The target was bacteriohemerythrin from Noviherbaspirillum.

Target sequence: MSDEDAARAGRYWSPQLSVGVDAVDACHRELLSELAALEDEQDAQFADRYTGFVARVERDFREEEALMERTAFSGLHGHREQHARMLGGLHHVARQVMAGDLAAGRDLVAMLPGWFMLHIATMDGALAAGVSTPARETPA

Starting minibinder sequence: MSLLDRLLKKAEEMLNNFDKEFKYFAYDKDGNYLSDEEYKKYKKKYKKEIKKFRKRLKELLKKQ

Predicted structure:
Amino acid sequence: MSDEDAARAGRYWSPQLSVGVDAVDACHRELLSELAALEDEQDAQFADRYTGFVARVERDFREEEALMERTAFSGLHGHREQHARMLGGLHHVARQVMAGDLAAGRDLVAMLPGWFMLHIATMDGALAAGVSTPARETPA
Amino acid sequence: MSLLDRLLKKAEEMLNNFDKEFKYFAYDKDGNYLSDEEYKKYKKKYKKEIKKFRKRLKELLKKQ
Repeated sequence: MSDEDAARAGRYWSPQLSVGVDAVDACHRELLSELAALEDEQDAQFADRYTGFVARVERDFREEEALMERTAFSGLHGHREQHARMLGGLHHVARQVMAGDLAAGRDLVAMLPGWFMLHIATMDGALAAGVSTPARETPA
Repeated sequence: MSLLDRLLKKAEEMLNNFDKEFKYFAYDKDGNYLSDEEYKKYKKKYKKEIKKFRKRLKELLKKQ
């Protein structure tokens, strides 16, 4: 990992965002790193990196929801709803980006770090118990 | 700035500029507009959840 990649990996991630499940934390950390890389991307490559990012979000949300199903997480319905609304925004704006409106893409991307931080913090209840939460884990 | 302070700041920004911040949530999973009824229902629900979380953050910060 280059020095630039390491700096991007830490731009939005902190250990206080941990949900107590290593696999989920790793996914969150990587997603936030890719978000930082997308923010830094030049106009010429932005559309390709944006669509790759959307595909990553789709995959990560699907896997997170599957984990919540397996562990009977009580907040699954609300989680799915927030995921669907964000994906809706990402897909709508993707059409604009692919038509050449990069500003629409950059405007949405500027809002995403705050959204992901709030989403992670609200959906697992970590802040109710301080800085870490009892996570619903995949059965061994 | 602590994670709790950053989260509180973002929650307050979202509430203070709610229509601007919320515009990206007007779409179904395929990127098409939600019906007016679905949009209004989700908007009210989301605002309520952010207000509840802001109150929680203030309580946690007060204990630190």

All structures and binding effects described here were computed predictions, not laboratory measurements.

## Mutant 1: M14V+Y27N+L34D

With M14V+Y27N+L34D in place, predicted binding fell sharply. In the parent (the best design so far, here the starting one), M14 in helix 1 lay against target L118. In the binder's loop, Y27 met target R85, G88 and H92, while L34 rested on that same arginine. The mutant could not be placed reliably. Lost nonpolar surface was a plausible cause, though no single substitution could be blamed.

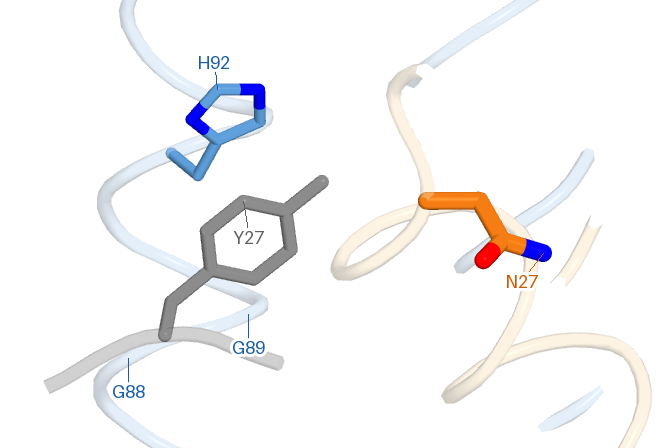
Y27N overlaid on the parent's pose near target G88, G89 and H92, with the old side chain gray, the new one orange and target residues blue. In every panel, a dashed line is a polar contact in that particular model; the text follows the consensus of the predictions, so the two can differ.

## Mutant 2: Y24H+F25E+G31M

Predicted binding after Y24H+F25E+G31M was greatly reduced. The parent's helix 2 covered a hydrophobic patch, with Y24 on target V93, L108 and M111, and F25 on target R85, M86, M111 and W115. The backbone of binder G31 hydrogen-bonded to target H92 and R95. No dependable pose emerged, but burying a charged glutamate among methionines and a tryptophan would probably be costly.

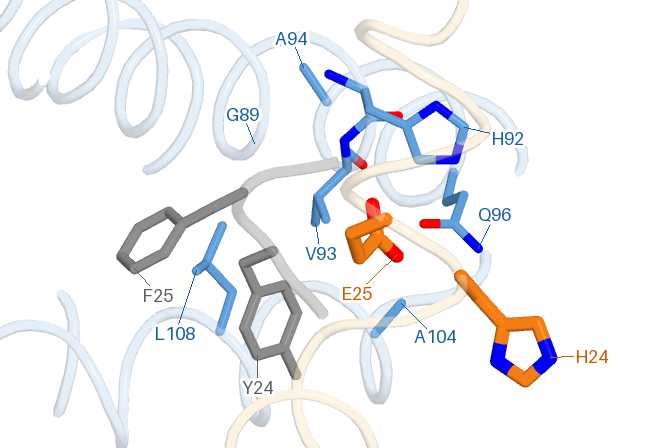
Y24H+F25E overlaid on the parent's pose, with target residues including H92, V93 and L108.

## Mutant 3: E49H

The E49H mutant's modelled grip on the target was tighter than before. In binder helix 3, E49 had made no steady contact, whereas histidine hydrogen-bonded to target Q82 and lay against T122. Its ring offers both a flat face and hydrogen-bonding nitrogens, which likely suited this polar spot. Elsewhere, binder Y24 gained target W115 and binder F25 lost target M111. This mutant became the parent.

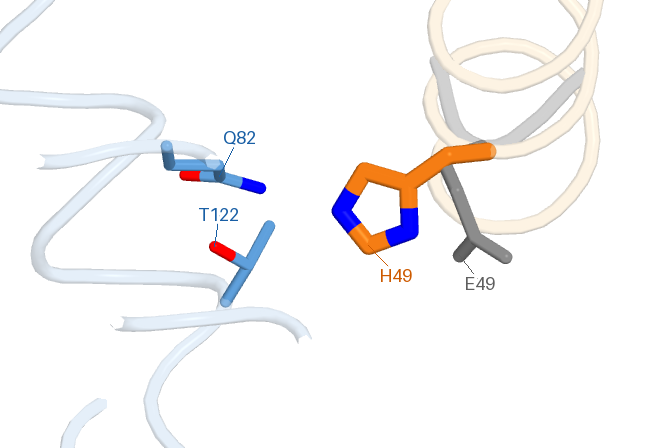
E49H beside target Q82 and T122.

## Mutant 4: K29Y+G31V+K45E

For K29Y+G31V+K45E, the prediction was much weaker binding than the parent's. Binder K29 had touched target A84 and made a backbone hydrogen bond to H91, while binder K45 formed a salt bridge with target E81. The mutant had no trustworthy pose. Reversing the charge could have repelled E81, and branched valine may have distorted a loop shaped around glycine.

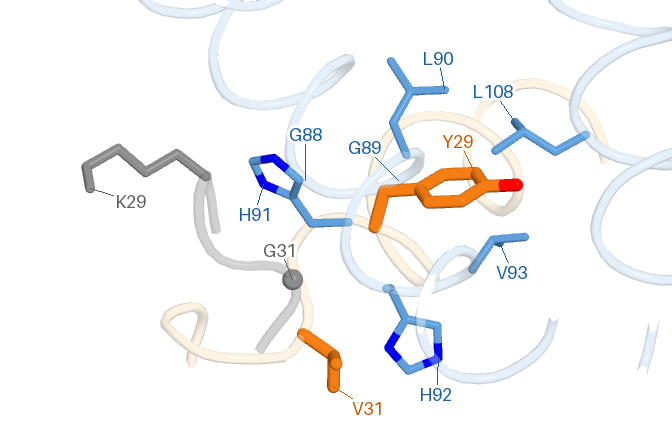
K29Y+G31V overlaid on the parent's pose near target G88, H91 and H92.

## Mutant 5: Y27H

Set against the parent, Y27H was predicted to be a far inferior binder. Histidine still lay on target G88 and H92 and hydrogen-bonded to the latter, but the backbone bond to target R85 disappeared. Binder K10, Y24 and K29 also lost contacts with target L118, W115 and H91, respectively. Glycine leaves a shallow hollow on a helix, and the larger tyrosine may have seated the loop better over G88.

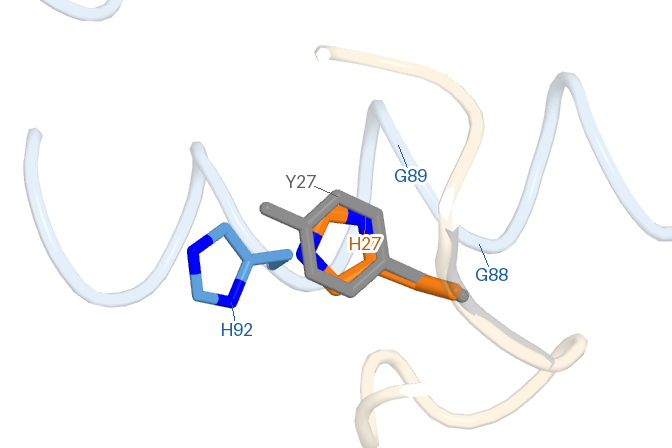
Y27H beside target G88, G89 and H92.

## Mutant 6: K20F

K20F left the binder's computed hold much looser than the parent's. K20 in helix 2 had rested against target M111, and the mutant yielded no reliable complex. Phenylalanine ordinarily pairs well with methionine, so the contacts did not explain this result.

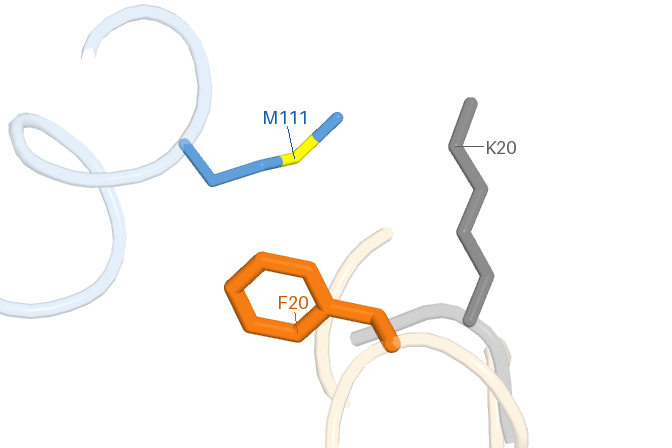
K20F with target M111.

## Mutant 7: L3F+K9M+Y27H

With L3F+K9M+Y27H in place, predicted binding dropped steeply. In helix 1, binder F3 kept leucine's contacts with target Q16 and L17 and added S14 and M117. Position 9 had no steady contact before or after. Binder H27 again lacked the backbone bond to target R85. Since Y27H had been so damaging alone, it probably outweighed anything the new ring offered.

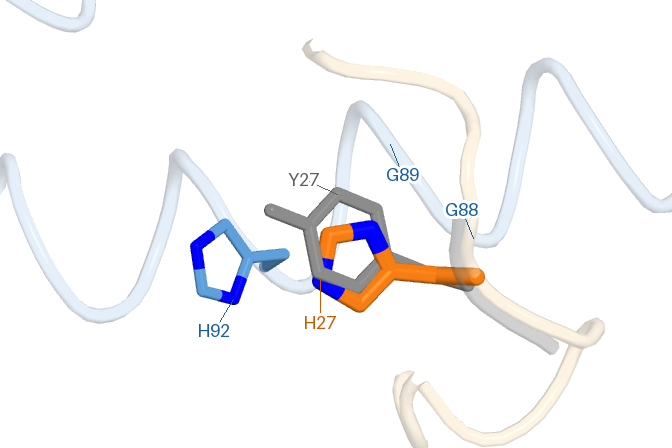
Y27H in the triple mutant, near target G88, G89 and H92.

## Mutant 8: L3I+A11S+H49Q

Modelled binding after L3I+A11S+H49Q was heavily reduced. Binder I3 stayed on target Q16 and L17, adding a backbone hydrogen bond to Q16, while binder S11 lost alanine's faint contact with target L118. Binder Q49 only grazed target Q82 and M123, giving up histidine's hydrogen bond and packing. That loss may have mattered, and new contacts from binder K23 and Y46 did not rescue the mutant.

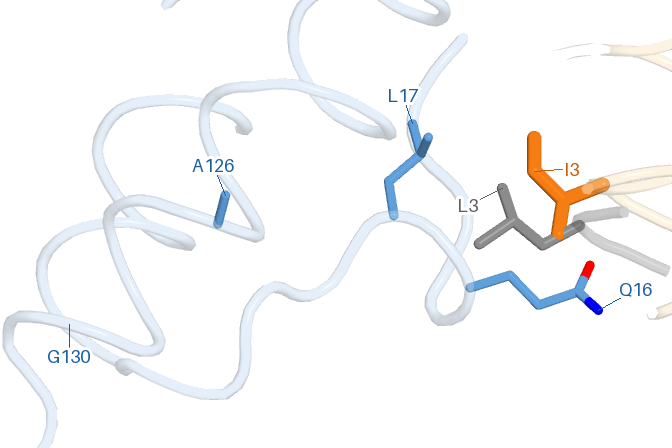
L3I with target Q16, L17, A126 and G130.

## Mutant 9: K10E+E21D+D28E

The K10E+E21D+D28E mutant's predicted grip was looser than the parent's. The binder also sat differently: its position 10 moved from target G114 and L118 to Q82 and R85. Binder D21 merely brushed target T122, and binder E28 had no steady partner. Lysine's long hydrocarbon stem can pack against a nonpolar surface, and the shorter glutamate may have been less suited to that job.

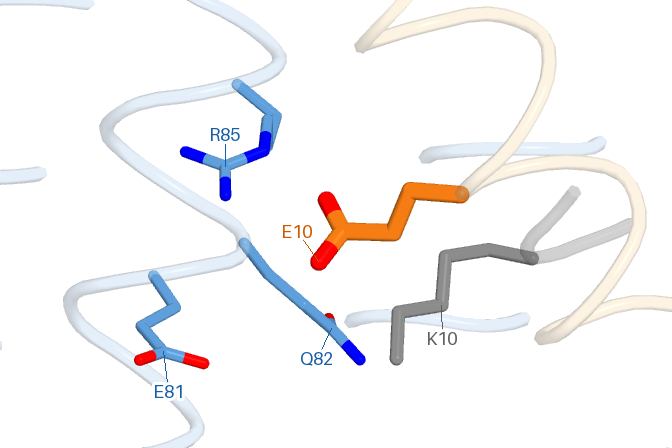
K10E near target E81, Q82 and R85, with the parent overlaid on the new pose.

## Mutant 10: Y27S+L34Y+Y42Q

For Y27S+L34Y+Y42Q, the computed verdict was greatly weakened binding. Binder S27 kept only target G88, losing H92 and R85, and binder G31 lost its bond to H92 as well. Binder Y34 came off target R85, although binder Q42 now hydrogen-bonded to it. The result was consistent with position 27 needing a large ring, but the other substitutions could have contributed.

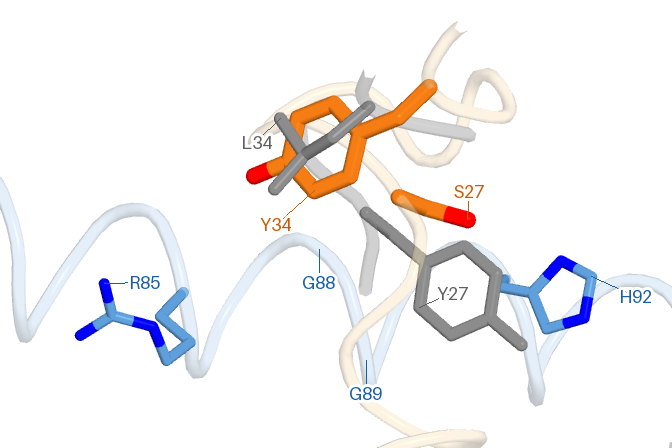
Y27S+L34Y with target R85, G88, G89 and H92.

## Mutant 11: K29Y+G31M+N32G

Compared with the parent, K29Y+G31M+N32G came out far inferior in predicted binding. This stretch of the binder's loop had held target H91, H92 and R95 mainly through backbone hydrogen bonds, and the mutant found no convincing pose. Shifting the glycine by one position may have disfavored the loop shape those bonds required.

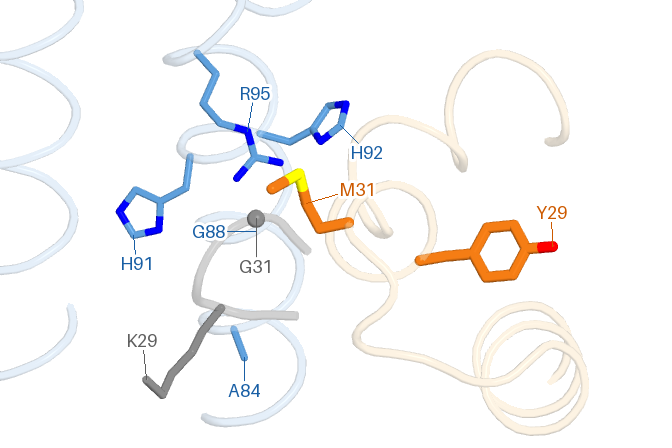
K29Y+G31M overlaid on the parent's pose near target A84, H91, H92 and R95.

## Mutant 12: L3F+K10Y+E21V

L3F+K10Y+E21V left the binder's predicted hold tighter than the parent's. Binder F3 reached target L127 as well as Q16 and L17, and binder Y10 added target M117 to G114 and L118. Binder V21 settled against target M111, which glutamate had only skimmed. All three put more hydrophobic surface against nonpolar residues, a likely reason for the gain, though their shares could not be separated. This mutant, still carrying E49H, became the parent.

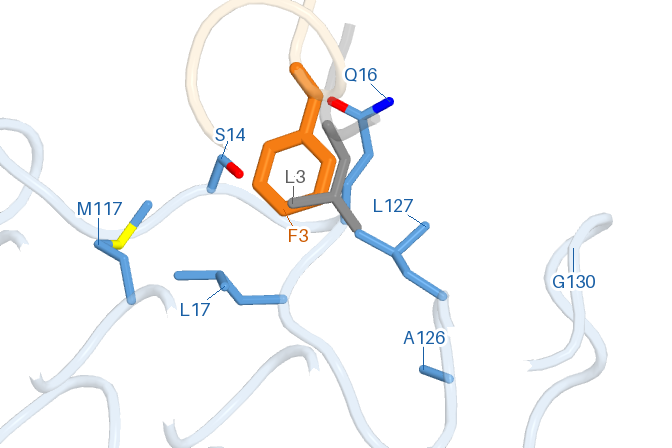
L3F among target residues including Q16, L17, M117 and L127.

## Mutant 13: Y24I+F25L+Y27H

With Y24I+F25L+Y27H in place, computed binding fell a long way. Binder I24 kept target L108 and M111 but no longer reached V93, while binder L25 retained target R85, M86 and W115. Binder H27 kept the backbone bond to R85 this time but lost the hydrogen bond to target H92. Y27H was again a suspect, although no single missing bond explained all its appearances.

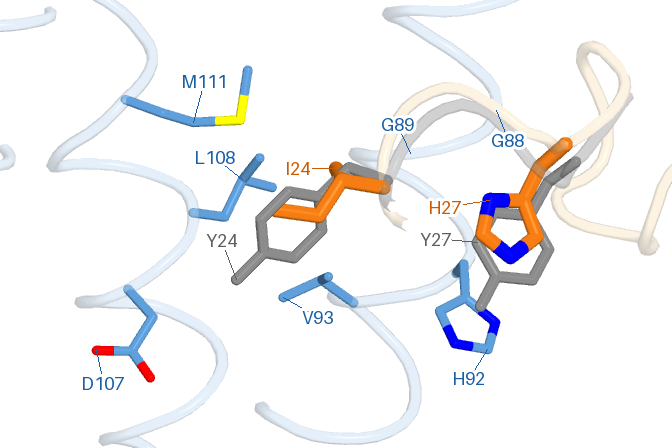
Y24I+Y27H with target residues including G88, H92, V93, L108 and M111.

## Mutant 14: M14F+F25L+F53T

Predicted binding after M14F+F25L+F53T was improved. Binder F14 added target G114 to W115 and L118, and binder L25 preserved phenylalanine's partners. Binder T53 kept target T122 but gave up L118 and A121. A flat ring may have fitted well over G114, with threonine adequate beside T122, but none of these substitutions was tested alone. All three were carried into the new parent.

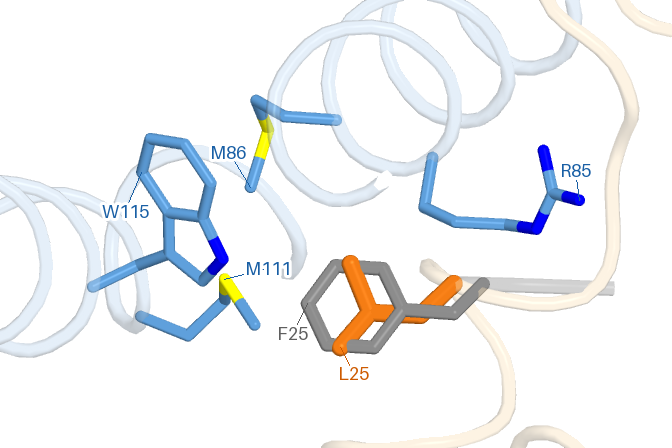
F25L with target R85, M86, M111 and W115.

## Mutant 15: F3Y+L7I+Y46I

The F3Y+L7I+Y46I mutant's modelled grip was much looser than before. Binder Y3 lost target S14 and M117, and binder I7 lost target M117 and A121, keeping only L118. Binder position 46 went from marginal contact to nothing steady, and binder L25 lost target W115. Even an added hydroxyl or a shifted branch point may have been enough to disturb the fit of helix 1.

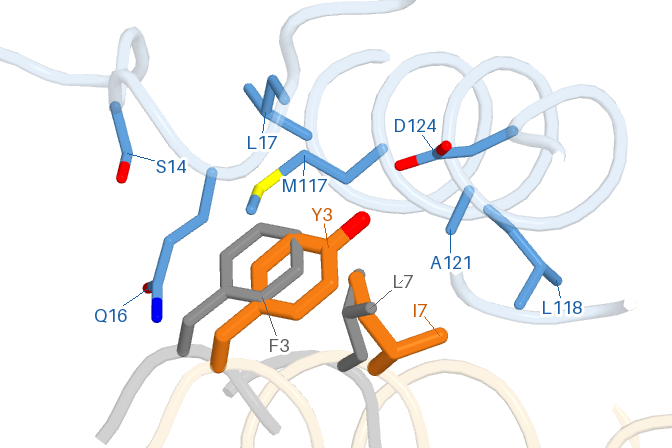
F3Y+L7I with target residues including S14, L17, M117, L118 and A121.

## Mutant 16: R6K+A11E+L25Q

For R6K+A11E+L25Q, the prediction was far weaker binding than the parent's. Binder R6 had lain on target M117 and hydrogen-bonded to the backbone of target R11. The mutant could not be docked with confidence. Losing arginine's guanidinium, adding a charge near target L118 and putting a polar amide against target M86 and W115 were all plausible costs.

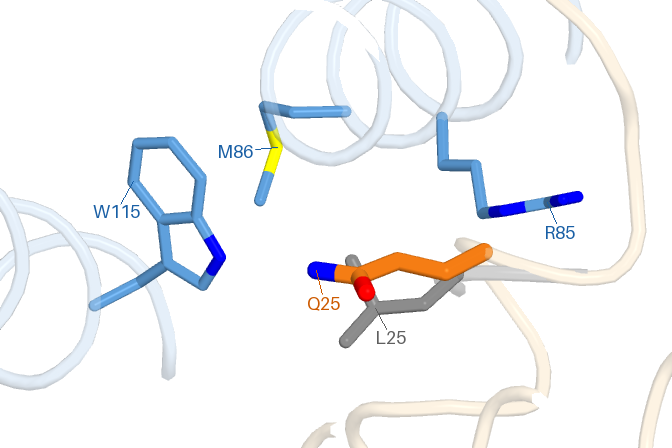
L25Q with target R85, M86 and W115.

## The best design and its interface

The best design was mutant 14, which carried L3F+K10Y+M14F+E21V+F25L+E49H+F53T. It had a confidently modelled interface and was predicted to bind far better than the starting design.

Final sequence: MSFLDRLLKYAEEFLNNFDKVFKYLAYDKDGNYLSDEEYKKYKKKYKKHIKKTRKRLKELLKKQ

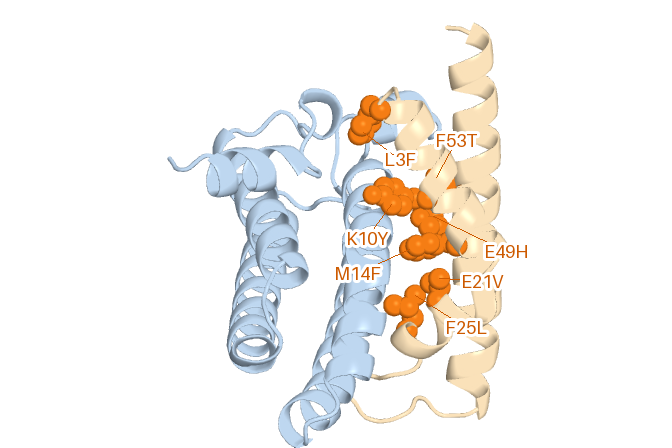
The whole final complex, with the target pale blue, the binder pale orange and side chains that differ from the start as orange spheres.

The predictions favored broad hydrophobic coverage of the target's M111 to A121 stretch and nearby L17. The binder supplied this with aromatic rings at 3, 10 and 14, leucine at 7, valine at 21 and tyrosine at 24, supported by R6. Position 25 accepted phenylalanine or leucine. Most of these preferences came from combined substitutions and were therefore less certain individually.

The clearest evidence favored histidine at binder position 49, near target Q82 and T122, tyrosine at 27, over target G88 and H92, and keeping lysine at 20. The best design also retained the backbone bonds from its loop residues 29 to 31, the packing of its L34 and Y42 on target R85, and the salt bridge from its K45 to target E81.

The predictions argued against shrinking binder Y27 or putting phenylalanine at 20. More tentatively, they disfavored replacing binder G31, placing glutamate at 10, 11 or 45, or making position 25 polar.